Designing a minibinder against a helix-turn-helix DNA binding domain protein

Target, a helix-turn-helix DNA binding domain protein: MGSAHIHDVSASPSERLNLETSYLTVNEVADRYRTTPRTVQRWIREGRLRAVRLPGGRSYRIDEADLAAIEASA

Starting binder: PPEYIFSAAVVREDFEEFDSLFKPEELNILSEENRRIFLSIKDRLKEKVILLEENGASEENGISEEEMSEYYDLLPEILDDYDRRAAAQ

Modelled complex:
Amino acid sequence: MGSAHIHDVSASPSERLNLETSYLTVNEVADRYRTTPRTVQRWIREGRLRAVRLPGGRSYRIDEADLAAIEASA
Amino acid sequence: PPEYIFSAAVVREDFEEFDSLFKPEELNILSEENRRIFLSIKDRLKEKVILLEENGASEENGISEEEMSEYYDLLPEILDDYDRRAAAQ
């Protein structure tokens, strides 16, 4: 369905996604595991951590439930 | 059209995410080319935040989904460059 809107929306889909679930940012995951945002980005890039990109191919959001994959493979 | 006009708050979030990836001293580890690319992305995002905050969102002041996606698509190589060069110390 058409999600491309010319009506300038200040409350973007990314803001609603953050509010609807236990999604974490890359920085929040890095803080939890006492590592760097660069390392978390590498986990995502290597497929070790599932993440969704915000609409428009932007930053990642990580479901807290998916963190178990890092604990098992790290 | 596929373009989506991001609010100032959204672009500021993207700027802060890029800004958090390297401490100032860590930027020197990157190759000169990747350091310049990374800093140009941050400068561009900062410029857009200022324009959006001062003038509101519009096609003229905003940043397209395509341009934003290009910046995030460049990150993997920049991050890999850092990892390789930091490991070689």

All structures here were predicted, and every verdict on binding was computed from them rather than measured.

1. With p.Phe6Trp, the binder may well have bound the target much as before. Phe6, in a binder loop, had rested against the target's Arg58, whereas the larger tryptophan found no lasting partner. That contact therefore seemed dispensable. The starting design remained the running best.

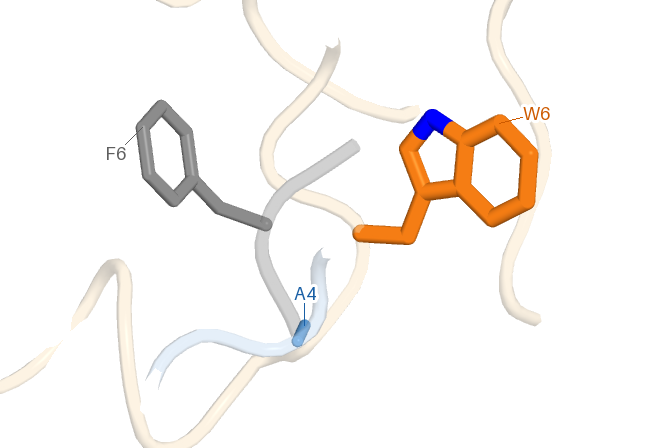
The binder's p.Phe6Trp near target Ala4, with the old binder laid onto the new pose; in close-ups the old side chain is gray, the new one orange and target residues blue. Dashes in these pictures mark polar contacts in a single prediction; some don't hold up in repeat predictions, and the text doesn't count them.

2. The interface after p.Glu17Tyr, p.Tyr72Lys and p.Leu75Phe was plausibly far less stable. Glu17, in binder helix 1, had hydrogen-bonded to target Ser59. In helix 4, Tyr72 had lain against target Arg58 and Ser59, and Leu75 had grazed target Gln41. The variant could not be placed reliably and was dropped. Lysine beside an arginine could have caused repulsion, but the three mutations could not be judged separately.

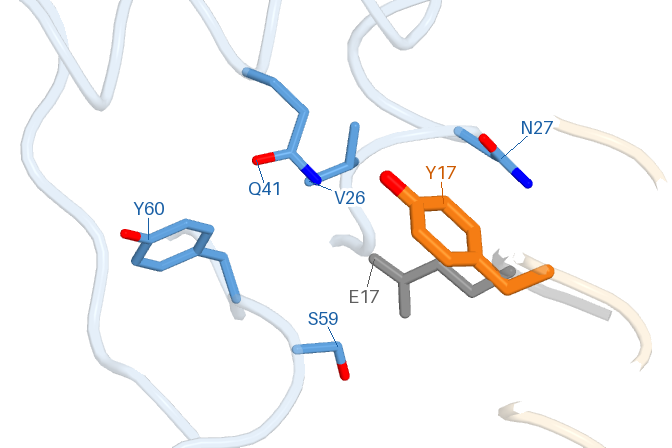
Binder p.Glu17Tyr on the earlier pose, with target Val26, Asn27, Gln41, Ser59 and Tyr60.

3. Against the running best, p.Glu17Lys was predicted to make a much poorer binder. No dependable complex emerged, and Glu17 stayed. Lysine cannot accept a hydrogen bond from target Ser59 as a carboxylate can, and it brought positive charge toward an arginine-rich surface. Either effect could explain why this single mutation cost so much.

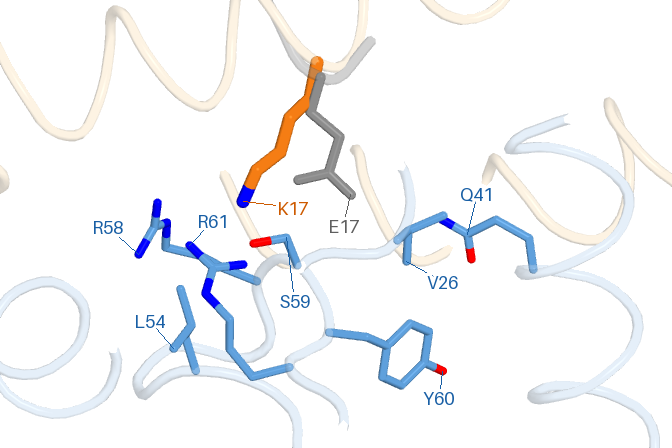
Binder p.Glu17Lys on the earlier pose, with target Arg58, Ser59, Tyr60 and Arg61.

4. I'd call p.Asp14Asn a big predicted winner for binding the target. Asp14, in helix 1, had packed and formed a salt bridge with target Arg58. Asn14 instead hydrogen-bonded to the backbone of target Gly57 and lay against Ser59. The pose shifted: binder Ile5 and Val10 settled onto Gly57, and binder Glu13 gained a hydrogen bond to the Ser59 backbone. The binder's Phe6, Ser20 and Glu65 lost their contacts with target Arg58, Asn27 and Gly56, respectively. An amide can donate a hydrogen bond, which a charged carboxylate cannot, and this perhaps let helix 1 fit the target loop better. The variant became the running best.

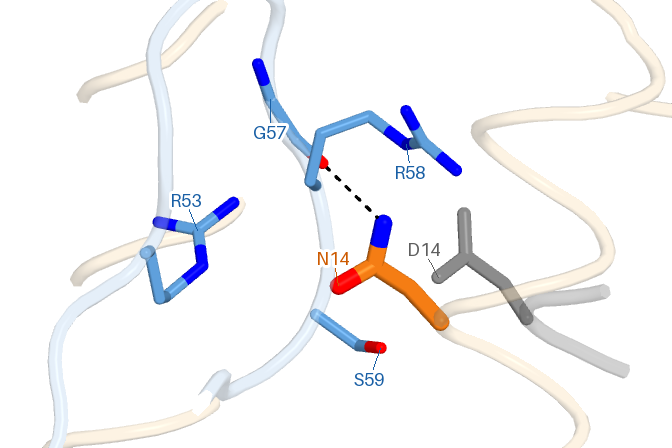
Binder p.Asp14Asn with target Arg53, Gly57, Arg58 and Ser59.

5. With p.Glu17Ile, p.Leu21Met and p.Tyr72Trp, the binder may well have bound far less avidly. In the shifted pose, Glu17 had touched target Val26, Ser59 and Tyr60, and hydrogen-bonded to Gln41, Ser59 and the Tyr60 backbone. Leu21 had packed against target Pro37 and Gln41, with a backbone hydrogen bond to Arg38, while Tyr72 had met target Arg53 and Tyr60. The variant had no trustworthy pose and was discarded. Isoleucine's lack of a polar group was one likely contributor.

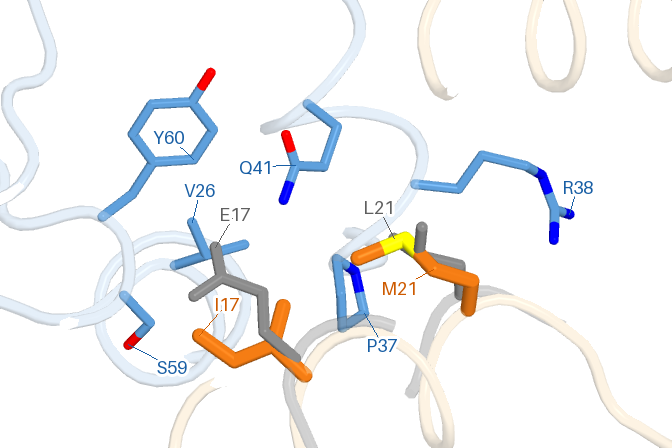
Binder p.Leu21Met and p.Glu17Ile on the earlier pose, with target Val26, Pro37, Arg38, Gln41, Ser59 and Tyr60.

6. The interface after p.Ser20Gly, p.Met68Leu and p.Ser69Asp was plausibly much less stable. Ser20, in helix 1, had touched target Pro37. In helix 4, Met68 had leaned on target Arg53, which Ser69 only brushed. Glycine may have loosened its helix, and branched leucine may have fitted less well than flexible methionine. The binder's position became uncertain, despite the new acid near Arg53, and none of these mutations was kept.

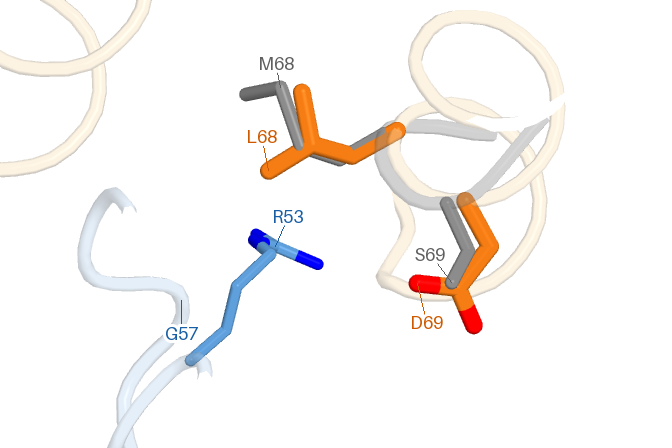
Binder p.Ser69Asp and p.Met68Leu on the earlier pose, with target Arg53 and Gly57.

7. Relative to the running best, p.Glu13Ser, p.Ser20Asn and p.Glu26Gln were predicted to leave a far poorer binder. Glu13 had formed salt bridges with target Arg58 and Arg61 and hydrogen bonds with both the side chain and backbone of Ser59. Ser20 had sat against target Pro37, and Glu26, in helix 2, had paired with target Arg38. Removing two acids that faced arginines probably helped explain the absence of a credible complex. The variant was set aside.

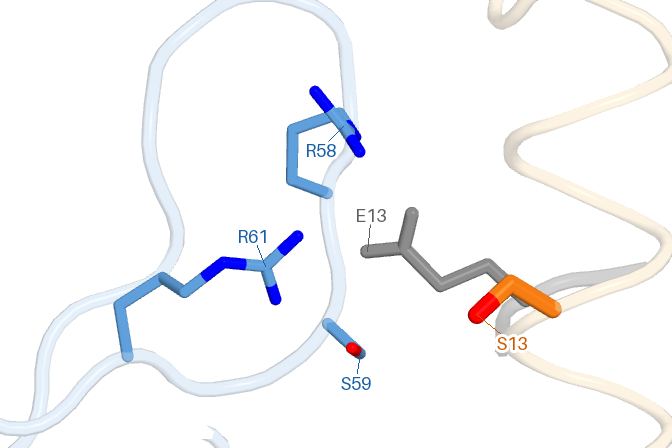
Binder p.Glu13Ser on the earlier pose, with target Arg58, Ser59 and Arg61.

8. I'd call p.Glu17Leu, p.Leu21Met and p.Glu26Asp together a heavy predicted loser for binding. Leucine could not supply Glu17's side-chain hydrogen bonds, and methionine reshaped the group facing target Pro37 and Gln41. Aspartate kept Glu26's charge but shortened its reach toward target Arg38. No reliable arrangement was found to tell these possibilities apart, and the running best stood.

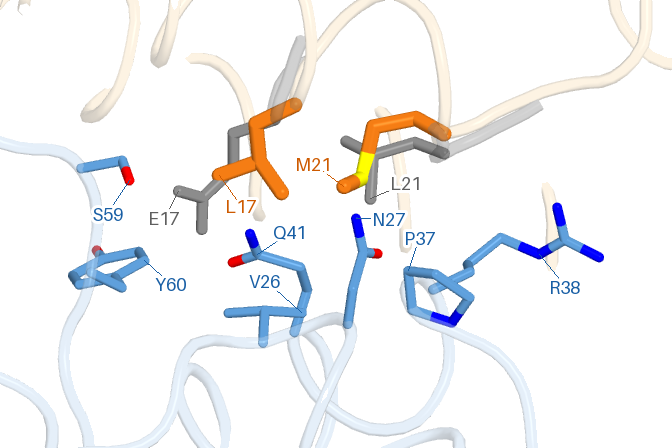
Binder p.Glu17Leu and p.Leu21Met on the earlier pose, with target Val26, Pro37, Arg38, Gln41, Ser59 and Tyr60.

9. With p.Glu13Met, p.Ser20Asp and p.Leu79Phe, the binder may well have held the target far more weakly. Methionine offered length but no charge for Glu13's partners, target Arg58 and Arg61. Aspartate put a charge beside target Pro37, and a rigid ring replaced the helix 4 leucine that had fitted against target Arg38 and Gln41. Any of these might have unsettled the complex, which was too uncertain to interpret. All three were dropped.

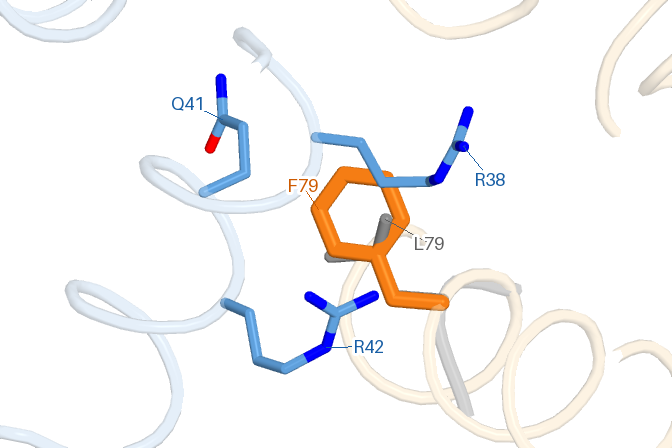
Binder p.Leu79Phe on the earlier pose, with target Arg38, Gln41 and Arg42.

10. The interface after p.Val10Thr, p.Leu21Phe and p.Leu75Ala was plausibly far weaker. Val10 had covered target Gly57 and Arg58, Leu21 had met Pro37 and Gln41, and Leu75 had only skimmed Gln41. The mutations added polarity, added bulk and removed bulk, respectively, so disturbed hydrophobic packing was a reasonable guess. The variant lacked a convincing pose and was not retained.

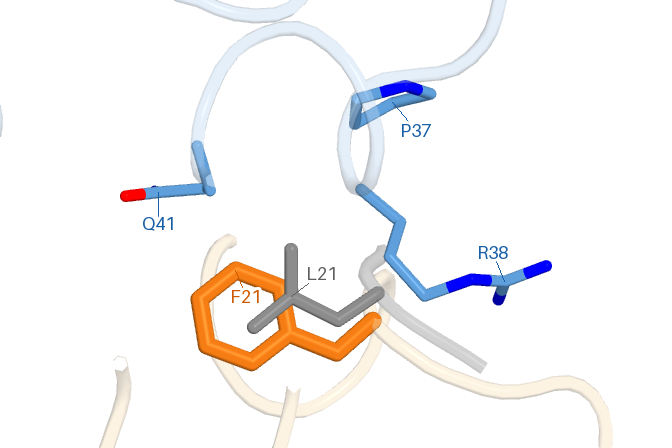
Binder p.Leu21Phe on the earlier pose, with target Pro37, Arg38 and Gln41.

11. Against the running best, p.Glu65Val was predicted to give a much poorer binder. Glu65, in helix 4, had formed a salt bridge with target Arg53; valine instead touched target Val9 and Gly56. The pose moved, and binder Pro2, Glu3 and Tyr4 picked up target His7, Val9 and Ile6. Meanwhile binder Ile5 and Val10 left target Gly57, and Glu13 lost its salt bridge to Arg58. Contacts near the target's N-terminus apparently did not compensate for a loosened hold on the loop. Glu65 was kept.

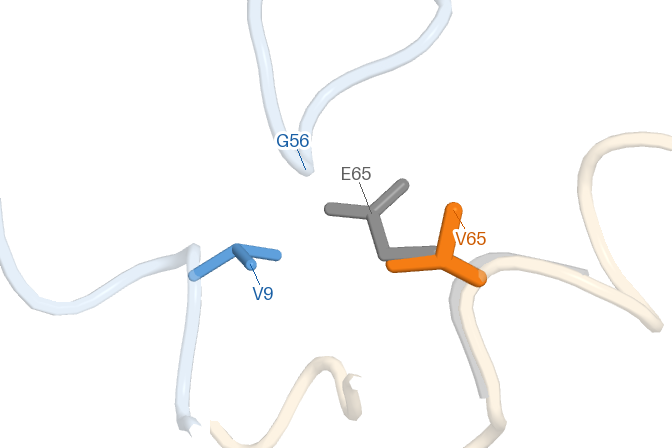
Binder p.Glu65Val with target Val9 and Gly56, the old binder laid onto the new pose.

12. I'd call p.Glu16Asn a major predicted loser for binding. Glu16, in helix 1, had made no persistent contact with the target, yet the variant could not be positioned with confidence. The contacts did not explain this. Asparagine's lower helix propensity or the loss of negative charge might have mattered. The running best was unchanged.

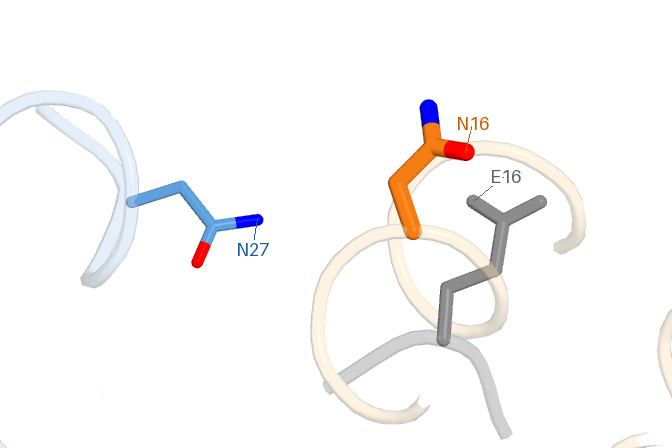
Binder p.Glu16Asn with target Asn27.

13. With p.Leu79Val, the binder may well have bound much less avidly. Leu79 had packed against target Arg38 and Gln41, but Val79 lay against target Ser14 in a shifted pose. Binder Glu17 and Leu21 both lost Gln41, and Glu65 lost its salt bridge to target Arg53. Valine is shorter and branches next to the backbone, suggesting that this site needed leucine's shape as well as its hydrophobicity. Leu79 stayed.

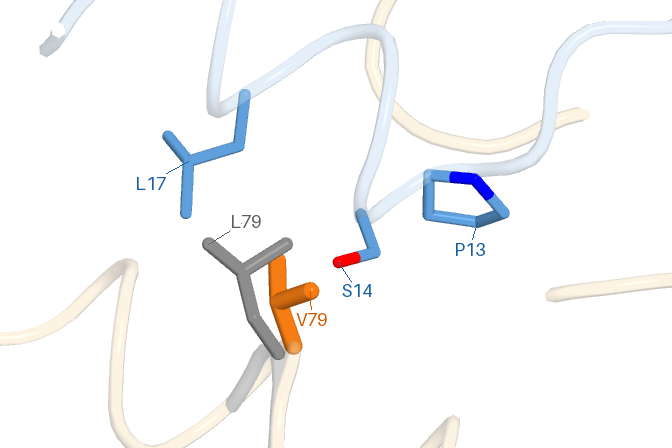
Binder p.Leu79Val with target Pro13, Ser14 and Leu17, the old binder laid onto the new pose.

14. The interface after p.Met68Ile, p.Tyr82His and p.Asp83Leu, all in helix 4, was plausibly far less stable. Met68 had contacted target Arg53, Tyr82 had packed and hydrogen-bonded with Arg38, and Asp83 had formed a salt bridge with Arg42. Leucine could not replace that charge pair, and histidine offered a smaller ring, though neither effect was isolated. No well-defined complex resulted, and the variant was abandoned.

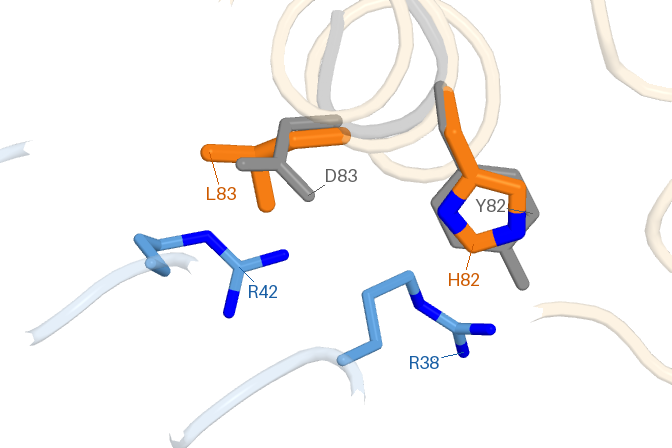
Binder p.Asp83Leu and p.Tyr82His on the earlier pose, with target Arg38 and Arg42.

15. Compared with the running best, p.Glu13Arg, p.Leu75His and p.Asp80Tyr were predicted to leave a far poorer binder. Arginine reversed the charge facing target Arg58 and Arg61, histidine added polarity near Gln41, and tyrosine removed the acid paired with Arg45. Poorer charge matching on both helices was a likely reason why no reliable pose appeared. None was carried forward.

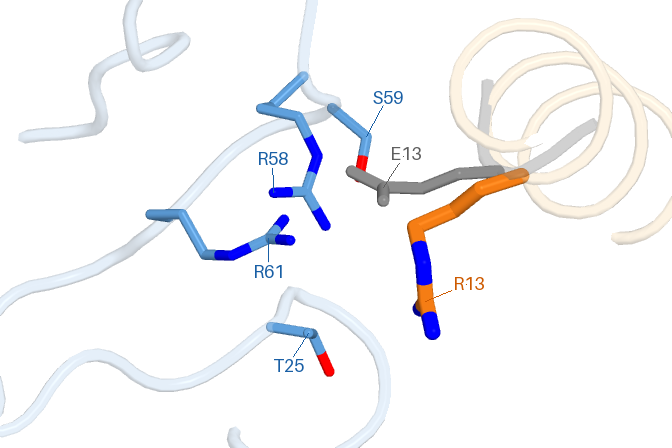
Binder p.Glu13Arg on the earlier pose, with target Thr25, Arg58, Ser59 and Arg61.

16. I'd call p.Val10Glu, p.Glu13Trp and p.Glu17Leu a severe predicted loser as a set. The original three side chains had held the target loop from Gly57 to Arg61. The variant adopted a different pose: Glu10 grazed target Ile44 and Tyr60, Trp13 lay on target Arg50 and Ala51, and binder Leu17 met the target's Leu17 and Glu20. Helix 1 seemed to have lost the chemistry that located it on the loop, and the variant was rejected.

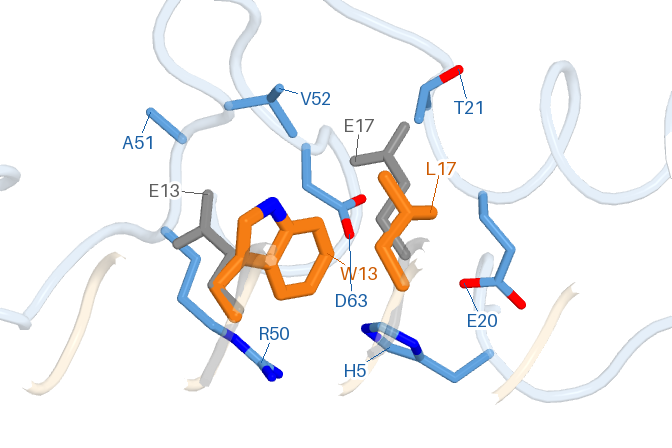
Binder p.Glu13Trp and p.Glu17Leu with target Glu20, Arg50 and Ala51, the old binder laid onto the new pose.

17. With p.Phe38Tyr, p.Glu66Arg and p.Tyr82Phe, the binder may well have bound the target more avidly. Binder positions 38, in helix 3, and 66, in helix 4, had no steady target contact before or after. Phe82 still lay against target Arg38 but lacked tyrosine's hydrogen bond, suggesting that the ring sufficed here. Binder Glu17 also lost its hydrogen bond to target Gln41, and Leu21 its contact with Pro37. The contacts did not explain the gain, and no one mutation could be credited. All three joined p.Asp14Asn in the new running best.

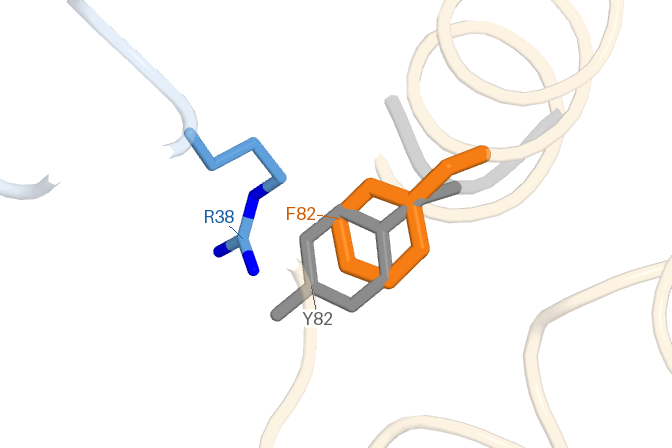
Binder p.Tyr82Phe with target Arg38.

18. The interface after p.Val10Ile, p.Glu13Gln and p.Leu75Ile was plausibly much less stable. Isoleucine enlarged the side chain against target Gly57 and Arg58, and moved the branch point at position 75, which had only brushed target Gln41 and Tyr60. Glutamine kept Glu13's shape but could not form its salt bridges with target Arg58 and Arg61, making charge loss a suspect. The binder had no secure placement, and the mutations were dropped.

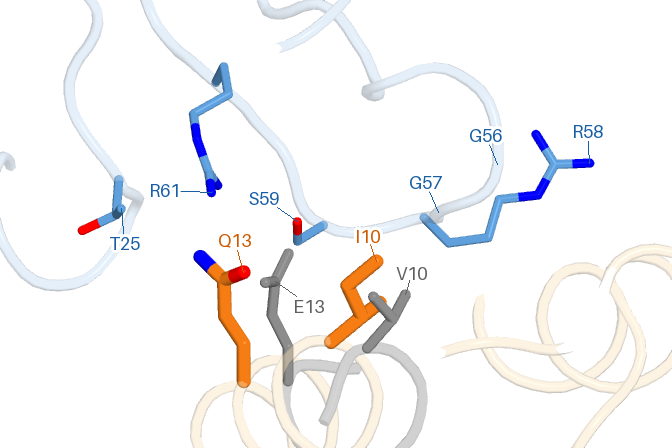
Binder p.Glu13Gln and p.Val10Ile with target Gly57, Arg58, Ser59 and Arg61.

19. Against the running best, p.Glu3Ser, p.Asn14Gly and p.Glu65Val were predicted to make a far poorer binder. Glu3, in a loop, had lacked a steady partner, and Glu65 by now only grazed target Arg53 and Gly57. Glycine removed the Asn14 side chain that had engaged target Gly57 and Ser59. That loss probably hurt, although p.Glu65Val had also been unfavorable alone. The variant gave no believable pose and was not kept.

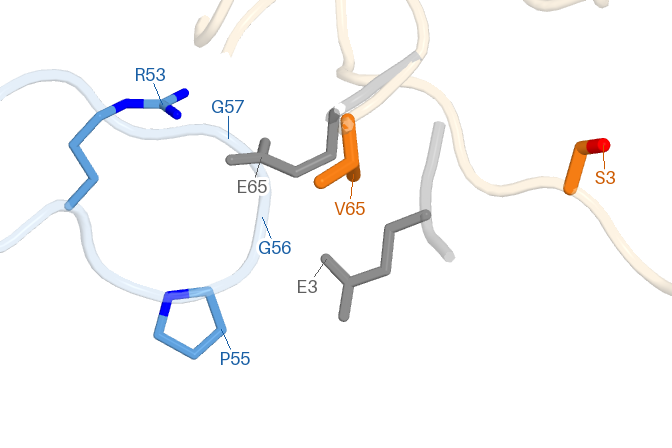
Binder p.Glu65Val and p.Glu3Ser on the earlier pose, with target Arg53, Pro55, Gly56 and Gly57.

The best design overall was variant 17, carrying p.Asp14Asn, p.Phe38Tyr, p.Glu66Arg and p.Tyr82Phe. Its interface was modelled with confidence, and it was predicted to bind far better than the starting design.

Final binder: PPEYIFSAAVVRENFEEFDSLFKPEELNILSEENRRIYLSIKDRLKEKVILLEENGASEENGISEREMSEYYDLLPEILDDFDRRAAAQ

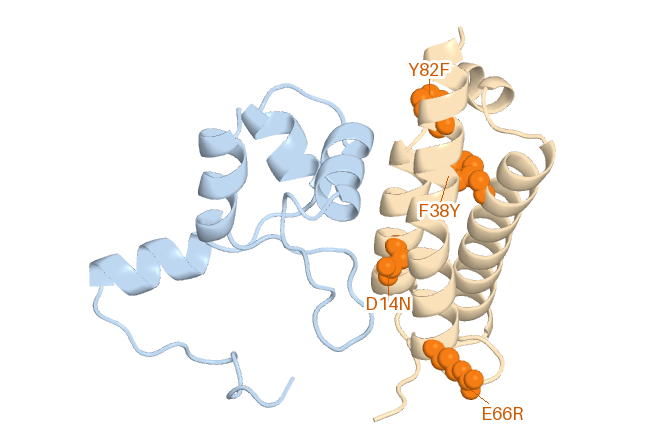
The whole final complex, with the target pale blue, the binder pale orange and side chains that differ from the start as orange spheres.

At the target loop from Gly57 to Arg61, the predictions favored a mix of acidic, neutral and hydrophobic groups. Binder Glu13 paired with Arg58 and Arg61, Glu17 hydrogen-bonded to the Tyr60 backbone, and Ile5 and Val10 covered Gly57. Position 14 did much better with a neutral amide bonded to the Gly57 backbone than with an acid paired to Arg58.

On the target's helical face, they favored acids for the arginines: binder Glu26 for Arg38, Asp80 for Arg45, and Asp83 for Arg42 and Arg45. Binder Leu21, Phe22, Pro76, Leu79 and Phe82 supplied packing across Arg38, Gln41 and Arg45. Nearby, binder Tyr72 rested on target Arg53 and Tyr60, and Ser69 hydrogen-bonded to Arg53.

The clearest things to avoid in the binder, each unfavorable alone in the predictions, were lysine at 17, valine at 65 or 79, and asparagine at 16. Every variant that replaced Glu13 or Leu21 also fared badly, though always with other mutations present. Overall, the predictions favored an acidic binder face with well-fitted hydrophobic side chains and hydrogen bonds to the backbone of the target's loop.